What makes a better minibinder for a Bacteroidota RelE/ParE toxin

The target is a RelE/ParE family toxin, or possibly one domain of it, from a type II toxin-antitoxin system in Bacteroidota. The site is a mostly helical surface, with hydrophobic side chains in the middle and charged and polar ones around them.

Target sequence: MVEINWTKQAVKDIDNIAEFIAKDSEHYAQIQVQRLLLSVKPLERFPKRGKVVPEKQDPSIREVLVGSYRVIYRIVSKTRIDVPFITANDYLKTALPSKQNNHFFFGWVS

Starting binder, a helical design of 72 residues: MSEEIQRFFATQIDLFEERVRRLGDEEARRELERRIHALRRALRENRTSFRTMRYELRQLKEELEEEERRSR

This is the structural model for those sequences.
Amino acid sequence: MVEINWTKQAVKDIDNIAEFIAKDSEHYAQIQVQRLLLSVKPLERFPKRGKVVPEKQDPSIREVLVGSYRVIYRIVSKTRIDVPFITANDYLKTALPSKQNNHFFFGWVS
Amino acid sequence: MSEEIQRFFATQIDLFEERVRRLGDEEARRELERRIHALRRALRENRTSFRTMRYELRQLKEELEEEERRSR
């Protein structure tokens, strides 16, 4: 079974997302945190389920889309996945459809 | 609170505890450790809420950052 390790940065990203939403609703903040945390559970059995981030040319760096957010993860070994950060989904969508296949968040993954 | 959210908060508590253990000021370290143990206990016993944990961890973060500045 693959272990999911939420890095310090990813935990900070979730906390920041929760704080932003909680200005309007603590209830919705809790729902969104739950969605983010649950999004990676399938990776315990199916680590290659997320899409590869092509601009890294590294099949171990992948993403899962959760509403407005991209959960970036790295397959570290056959027993470990790291989640290094969460970022905005909209940037990936606007960068690619008819142009150069760029992932504008390169620095976040490295 | 769901098991996933409980683990999320437990992870944050663990990260803060690592930083607290490195504080040079023994009185501050003891006080912050006591608060961390109380938060972990409340979380484990499901006697707290999402909102309360967020508030308490933010307060803990601010106090820890202040103590880290004093240790320099």

The binder meets the site with its first and third helices. Target Val11, Ile14, Val33 and Leu37 form the hydrophobic patch, bordered by target Lys8, Asp15, Glu19, Glu26, Gln30, Gln34 and Lys41. All structures and outcomes here are model predictions, with no experimental test behind them. Each step is made on the current lead, meaning the best design so far, and compared with it. Substitutions are always in the binder, and target residues are labelled as such.

Step 1. The substitutions are Ile5→Trp, Arg51→Asn and Arg58→Tyr. Ile5, in the first helix, rests against target Gln30 and Gln34. In the third helix, Arg51 lies against target Glu26 and Arg58 forms a salt bridge with target Glu19. Predicted binding suffers badly, and no reliable bound arrangement emerges. Tryptophan may be too bulky here, and two positive charges facing acidic residues are gone, but these effects cannot be separated.

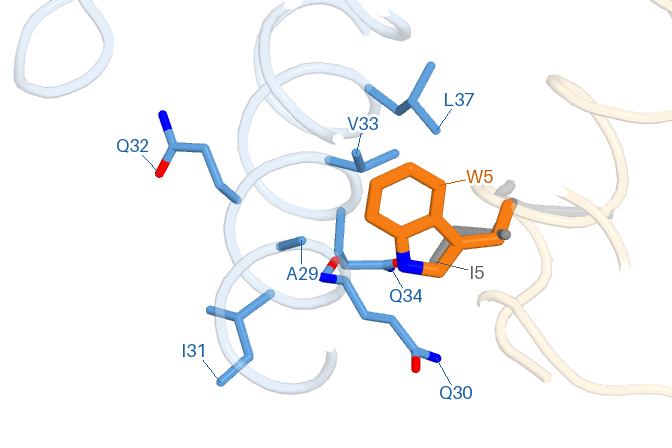
Ile5→Trp laid onto the earlier design's pose near target Gln30, Val33, Gln34 and Leu37, with the old side chain in gray, the new one in orange and target residues in blue. These views use one predicted model apiece and draw its polar contacts as dashes; a bond that most other predictions lack is treated as absent in the text.

Step 2. Gln12→Trp replaces a first-helix residue touching target Val11, and Glu33→Ala changes a second-helix residue with no steady target contact. This variant is predicted to be a much weaker binder than the current lead. Trp12 reaches target Val11 and Asp15, but binder Phe8 loses target Val33, and binder Arg19 comes close to the like charge of target Lys8. The large ring may shift how the first helix sits, which would outweigh the contacts it adds.

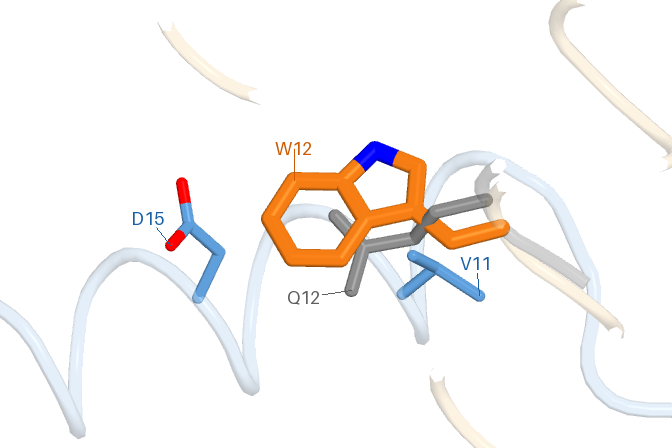
Gln12→Trp beside target Val11 and Asp15.

Step 3. Next come Phe8→Met, Gln12→Met and Arg51→Leu. Phe8 sits in the middle of the site against target Val11, Ile14, Asp15, Val33 and Leu37, while Gln12 touches target Val11 and Arg51 touches target Glu26. Under these substitutions, computed affinity goes down. Met8 keeps only target Ile14 and Val33, Met12 touches target Val11 and Asp15, and Leu51 stays against target Glu26. A plausible cause is that a slim, flexible methionine covers the patch less completely than a flat ring.

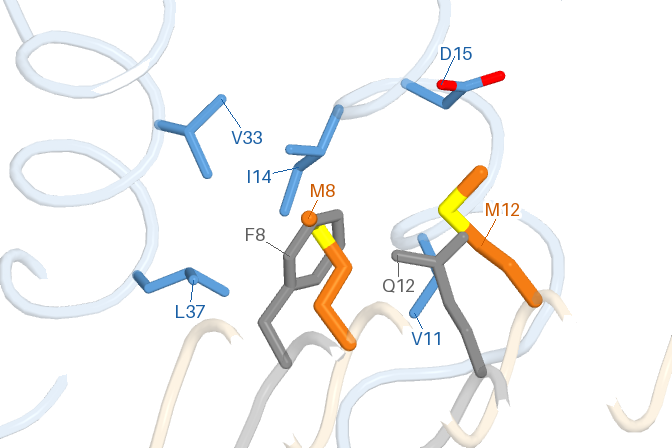
Phe8→Met and Gln12→Met with target Val11, Ile14, Asp15, Val33 and Leu37.

Step 4. This step combines Ser2→Pro, Ile5→Phe and Arg54→His. Ser2, just ahead of the first helix, hydrogen bonds to target Gln34, and Ile5 contacts target Gln30 and Gln34. Arg54, in the third helix, lies on target Ala18 and pairs with target Glu26. With these installed, the design is expected to be an inferior binder. Phe5 extends its reach to target Val33 and Leu37, but Pro2 only grazes target Gln34, and His54 offers target Glu26 a hydrogen bond in place of a salt bridge. The extra packing may not repay the weakened polar contacts.

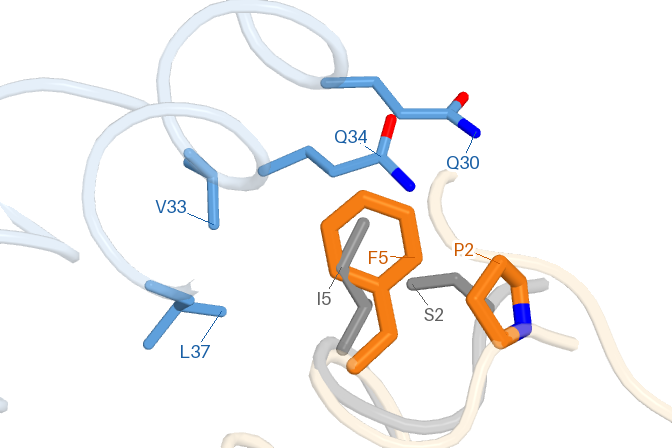
Ile5→Phe and Ser2→Pro near target Gln30, Val33, Gln34 and Leu37.

Step 5. Phe8→Ala changes the residue on the hydrophobic patch, Leu15→Ile a first-helix residue touching target Lys8, and Arg51→Ile the neighbor of target Glu26. The combination seems strongly unfavorable to predicted binding, and the binder has no dependable placement. Alanine would leave most of the ring's space empty, which is the likeliest cause, although the branched isoleucines also suit a helix less well than the residues they replace.

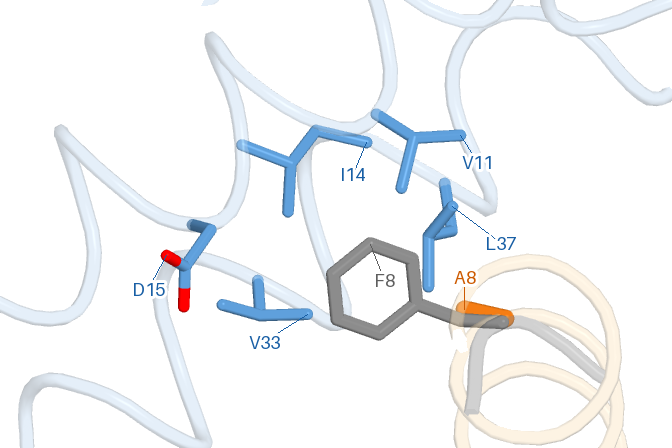
Phe8→Ala facing target Val11, Ile14, Asp15, Val33 and Leu37.

Step 6. Glu4→Asp and Leu15→Phe lie toward opposite ends of the first helix's contact face. Glu4 hydrogen bonds to target Gln34 and rests on target Leu37 and Leu38, while Leu15 touches target Lys8. The variant is predicted to be better able to bind the target, and it becomes the current lead. Asp4 keeps target Gln34 and Leu37, gives up target Leu38 and forms a salt bridge with target Lys41. Phe15 covers target Val11 as well as Lys8. The shorter acid appears to place its charge well and the ring widens the hydrophobic contact, so either or both may be responsible.

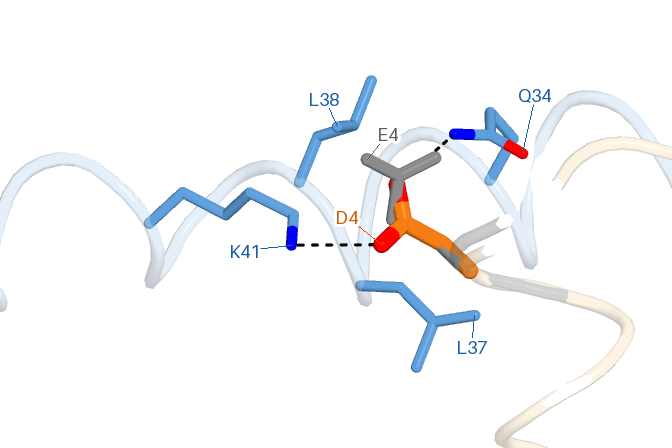
Glu4→Asp among target Gln34, Leu37, Leu38 and Lys41.

Step 7. Ile5→Asp and Phe15→Gln alter the residues lying against target Gln30 and Gln34, and against target Lys8 and Val11, respectively. Modelled binding suffers heavily, with no trustworthy complex to inspect. Both substitutions put a polar group where a hydrophobic one packs, and partly burying the aspartate's charge would probably be costly.

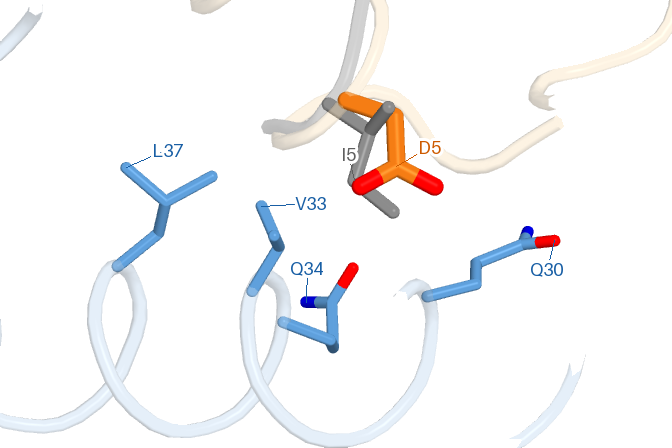
Ile5→Asp laid onto the earlier design's pose beside target Gln30, Val33, Gln34 and Leu37.

Step 8. Here the substitutions are Phe8→Leu, on the central patch, and Phe50→His, in the third helix, where the ring contacts target Glu26, Ala29, Gln30 and Val33. The variant is computed to be a far weaker binder than the current lead, and its position on the target is uncertain. Both phenylalanines touch target Val33, so a smaller side chain at one and a more polar ring at the other could undermine the same hydrophobic core from two sides.

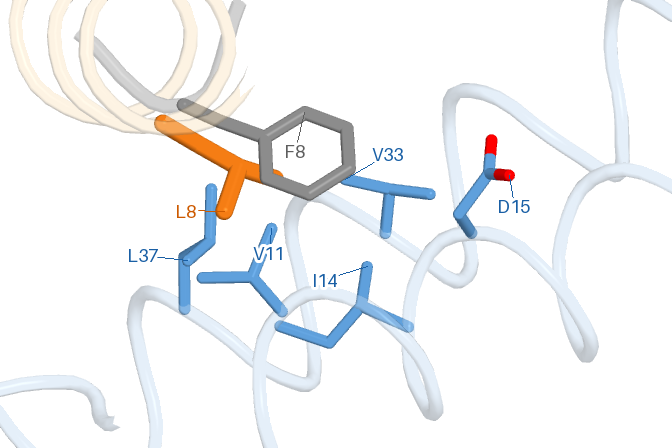
Phe8→Leu with target Val11, Ile14, Asp15, Val33 and Leu37.

Step 9. Asp4→Ser, Glu18→Tyr and Arg58→Leu each replace a charged residue. In the current lead these form salt bridges with target Lys41, Lys8 and Glu19 respectively, and Asp4 also contacts target Gln34 and Leu37. Predicted affinity goes down sharply, and no convincing docked structure results. Removing so much charge pairing at once may be the problem, though that does not show that each bridge is needed.

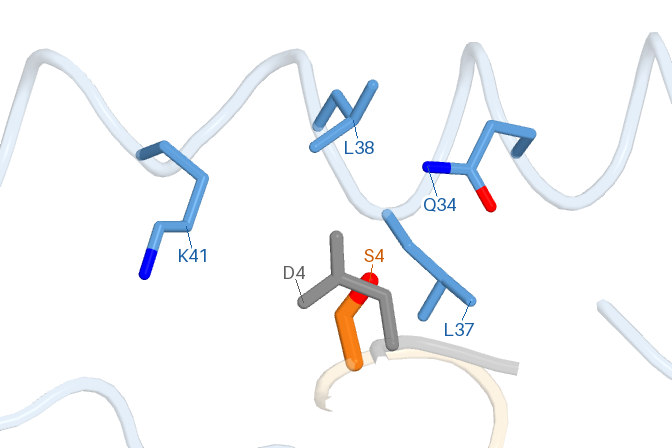
Asp4→Ser near target Gln34, Leu37, Leu38 and Lys41.

Step 10. Asp4→Trp changes the partner of target Gln34 and Lys41, and Phe50→Glu changes the ring spanning target Glu26, Ala29, Gln30 and Val33. With both installed, the design is expected to be a greatly inferior binder, without a well-defined binding mode. Tryptophan cannot pair with the lysine as an acid does. Glutamate would bring a negative charge onto a largely nonpolar spot next to target Glu26, which probably adds repulsion to the loss of packing.

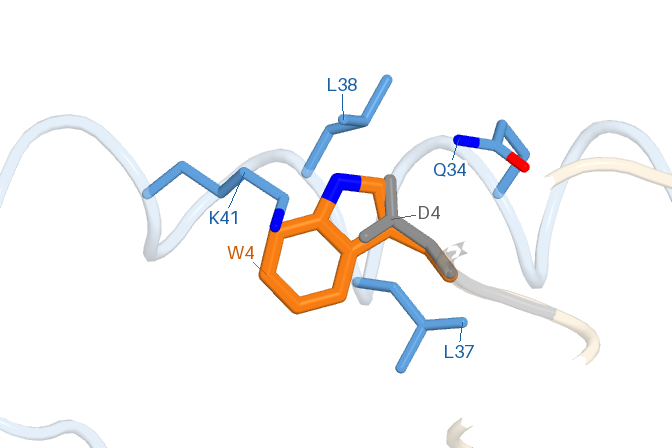
Asp4→Trp laid onto the earlier design's pose by target Gln34, Leu37, Leu38 and Lys41.

Step 11. Asp4→Ser, Ile5→Asn and Phe50→Asn all act along one target helix, where the old residues together contact the stretch from target Glu26 to Lys41. They seem highly unfavorable to binding in the model, which cannot place the binder with confidence. Small polar side chains presumably supply neither the charge of Asp4 nor the nonpolar surface of Ile5 and Phe50.

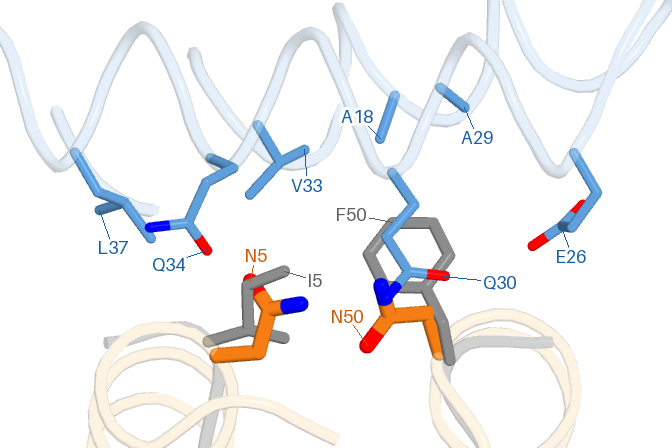
Phe50→Asn and Ile5→Asn laid onto the earlier design's pose, with target Glu26, Ala29, Gln30, Val33 and Gln34.

Step 12. Ile5→Ala shortens the side chain against target Gln30 and Gln34, and Arg58→Lys changes the partner of target Glu19. The variant is predicted to be much less able to bind, again without a reliable complex. Since lysine keeps the positive charge, suspicion falls mainly on the packing lost at position 5, though neither substitution is tried alone.

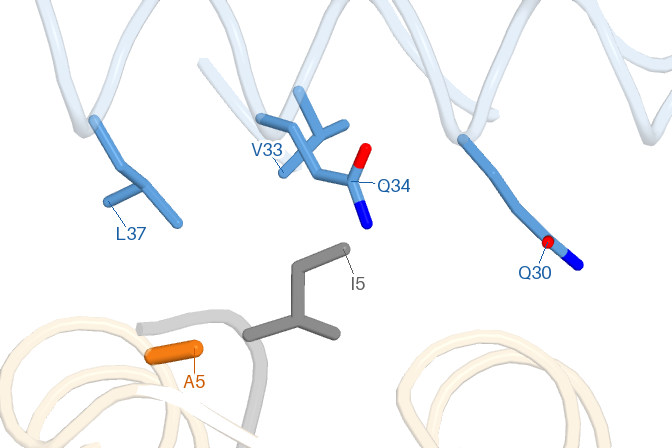
Ile5→Ala near target Gln30, Val33, Gln34 and Leu37.

Step 13. Phe8→Tyr adds a hydroxyl to the central ring, and Phe15→Leu restores the starting residue where the ring touches target Lys8 and Val11. Computed binding suffers greatly. Tyr8 keeps the hydrophobic partners but loses target Asp15, and Leu15 touches only target Lys8. Elsewhere, the hydrogen bond from Asp4 to target Gln34, the contact of Ile5 with target Gln30 and the Arg58 salt bridge all disappear. The hydroxyl may nudge the binder out of position, while leucine gives up coverage of target Val11.

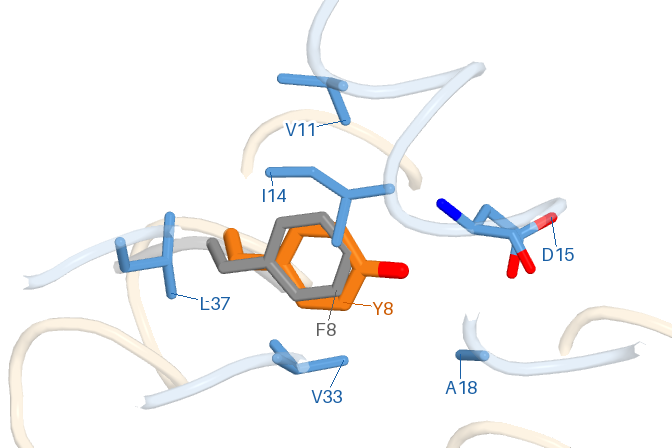
Phe8→Tyr among target Val11, Ile14, Asp15, Ala18, Val33 and Leu37.

Step 14. The substitutions are Arg19→Ser in the first helix, with Tyr55→Arg and Arg58→Ser in the third. Only Arg58 has a steady contact, its salt bridge with target Glu19. This variant is predicted to be a stronger binder than the current lead, and takes its place. Ser19 just brushes target Lys8, and Arg55 and Ser58 make no steady contact. Binder Lys61 now pairs with target Asp15 and Arg54 settles on target Ala18, while binder Glu18 loses its bridge to target Lys8. The gain may come from the new pairing or from removing a positive charge near target Lys8. Either way, the bridges from Glu18 and Arg58 are dispensable in this setting, so the earlier losses involving them may have other causes.

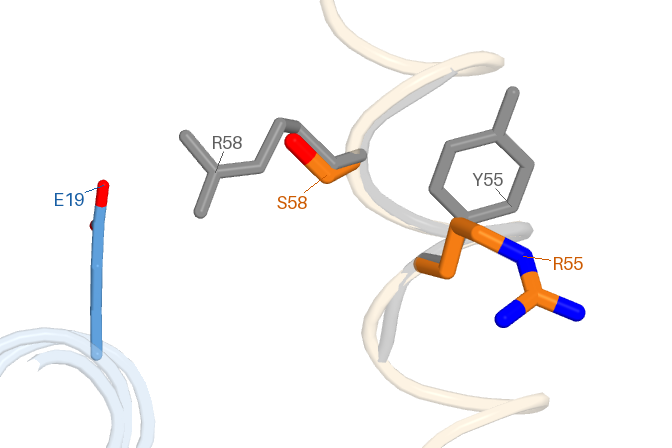
Arg58→Ser and Tyr55→Arg, shown with target Glu19.

Step 15. Gln12→Trp returns, this time with Lys61→Leu. Gln12 now touches target Val11 and Asp15, and Lys61, in the third helix, forms a salt bridge with that same aspartate. Under this pair, modelled affinity goes down steeply. Trp12 has the same partners as the glutamine, Leu61 has no steady contact, and Phe8 again loses target Val33. Arg54 picks up a bridge to target Asp15, but that apparently cannot offset the lost lysine and the disturbed packing.

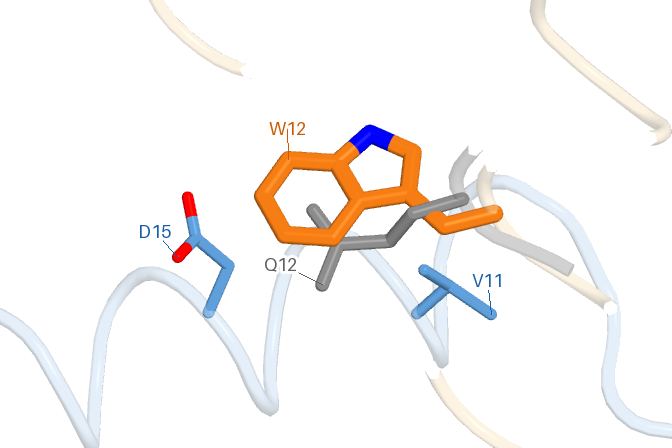
Gln12→Trp next to target Val11 and Asp15.

Step 16. Glu27→Ala in the second helix and Thr52→Ile in the third involve residues with no steady target contact. With these installed, the design is expected to be a roughly equivalent binder, and the current lead stays. Neither new side chain engages the target, which probably explains the tolerance.

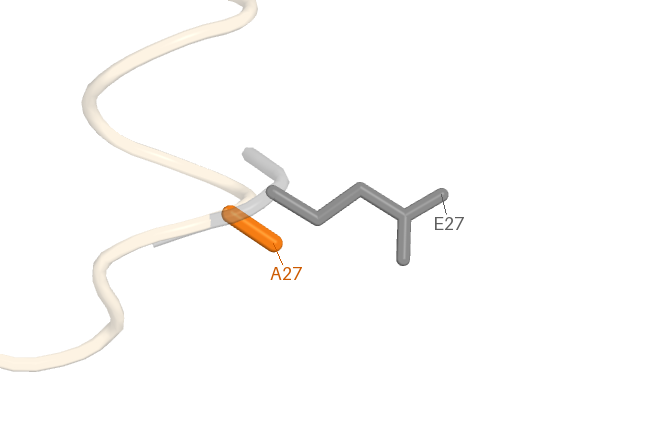
Glu27→Ala, with no target residue close enough to be drawn.

Step 17. Gln12→Trp is joined by Phe15→His and Gly24→Arg. Gln12 contacts target Val11 and Asp15, Phe15 lies on target Thr7, Lys8 and Val11, and Gly24 is in a loop without steady target contact. The set seems unfavorable to predicted binding. His15 gains a hydrogen bond to the backbone of target Trp6 but lets go of target Val11, Trp12 reaches nothing new, and Arg24 stays clear of the target. Phe8 loses target Val33, and Arg54 replaces Lys61 as the partner of target Asp15. The new hydrogen bond probably does not compensate for the lost hydrophobic contact.

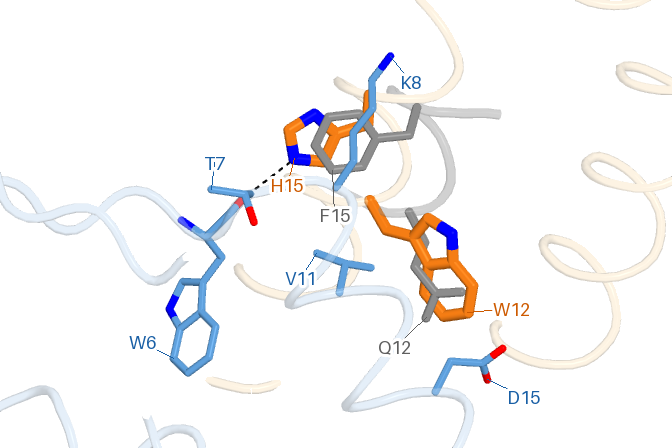
Phe15→His and Gln12→Trp with target Trp6, Thr7, Lys8, Val11 and Asp15.

Step 18. Gln12→Trp, at the contact with target Val11 and Asp15, is paired with Leu39→Thr, at a second-helix position without steady target contact. The variant is predicted to be less able to bind the target. Trp12 keeps the same partners and Thr39 gains none, while Lys61 loses its bridge to target Asp15. Every variant containing Trp12 fares worse, which suggests crowding around target Val11 and Asp15. It always has company, however, and here threonine could also loosen the binder's own fold.

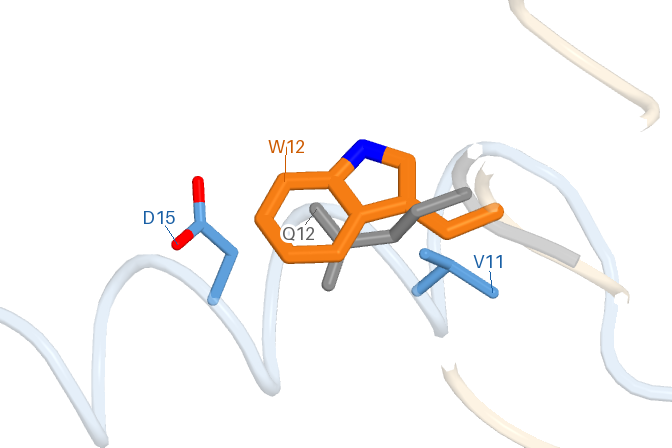
Gln12→Trp against target Val11 and Asp15.

Step 19. The substitutions are Phe15→Gln, Phe50→Met and Arg54→His. Phe15 covers target Thr7, Lys8 and Val11, Phe50 covers target Ala29, Gln30 and Val33, and Arg54 rests on target Ala18 while pairing with target Glu26. Predicted binding suffers severely, and no credible bound structure emerges. Giving up both rings and the arginine's charge probably weakens the two contact helices at once.

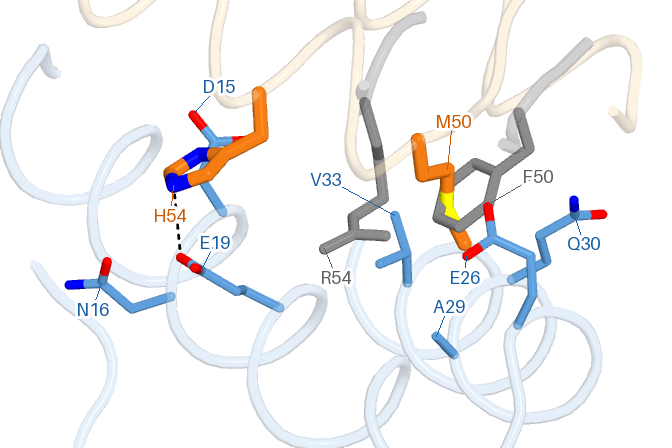
Phe50→Met and Arg54→His near target Asp15, Glu19, Glu26, Ala29, Gln30 and Val33.

The best design overall comes from step 14, and carries Glu4→Asp, Leu15→Phe, Arg19→Ser, Tyr55→Arg and Arg58→Ser. It is predicted to bind far better than the starting design, with a confidently modelled interface.

Final sequence: MSEDIQRFFATQIDFFEESVRRLGDEEARRELERRIHALRRALRENRTSFRTMRRELSQLKEELEEEERRSR

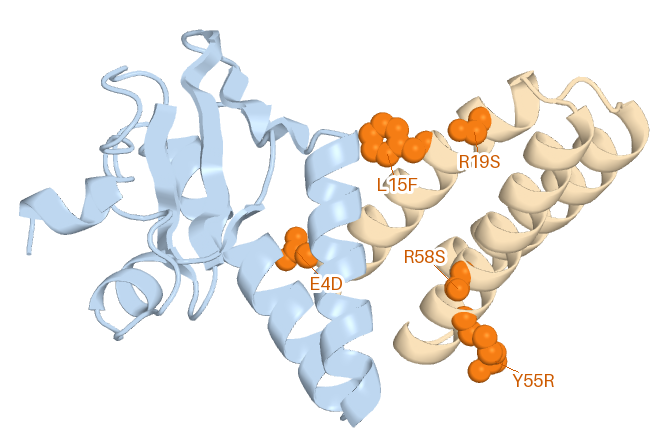
The whole final complex, with the target in pale blue, the binder in pale orange and the side chains that differ from the start as orange spheres.

Since every step changes several residues, the preferences at individual positions remain inferences. The predictions favor a hydrophobic center built from binder Phe8 on target Val11, Ile14, Val33 and Leu37, with Phe50 on target Ala29, Gln30 and Val33. Flanking these, they favor the mid-sized hydrophobic Ile5 against target Gln30 and Gln34, and Phe15 over target Thr7, Lys8 and Val11.

Around that center, they favor matched polar groups on the binder: Ser2 and Asp4 hydrogen bonding to target Gln34, Asp4 also pairing with target Lys41, Arg51 and Arg54 by target Glu26, and Lys61 at target Asp15. A salt bridge to target Glu19 appears optional. They argue against shrinking the binder's phenylalanines or making them more polar, against small, polar or aromatic replacements for Ile5, and against tryptophan in place of Gln12. Extra contacts from a larger side chain do not by themselves improve predicted binding, especially when existing packing or charge pairs are lost along the way.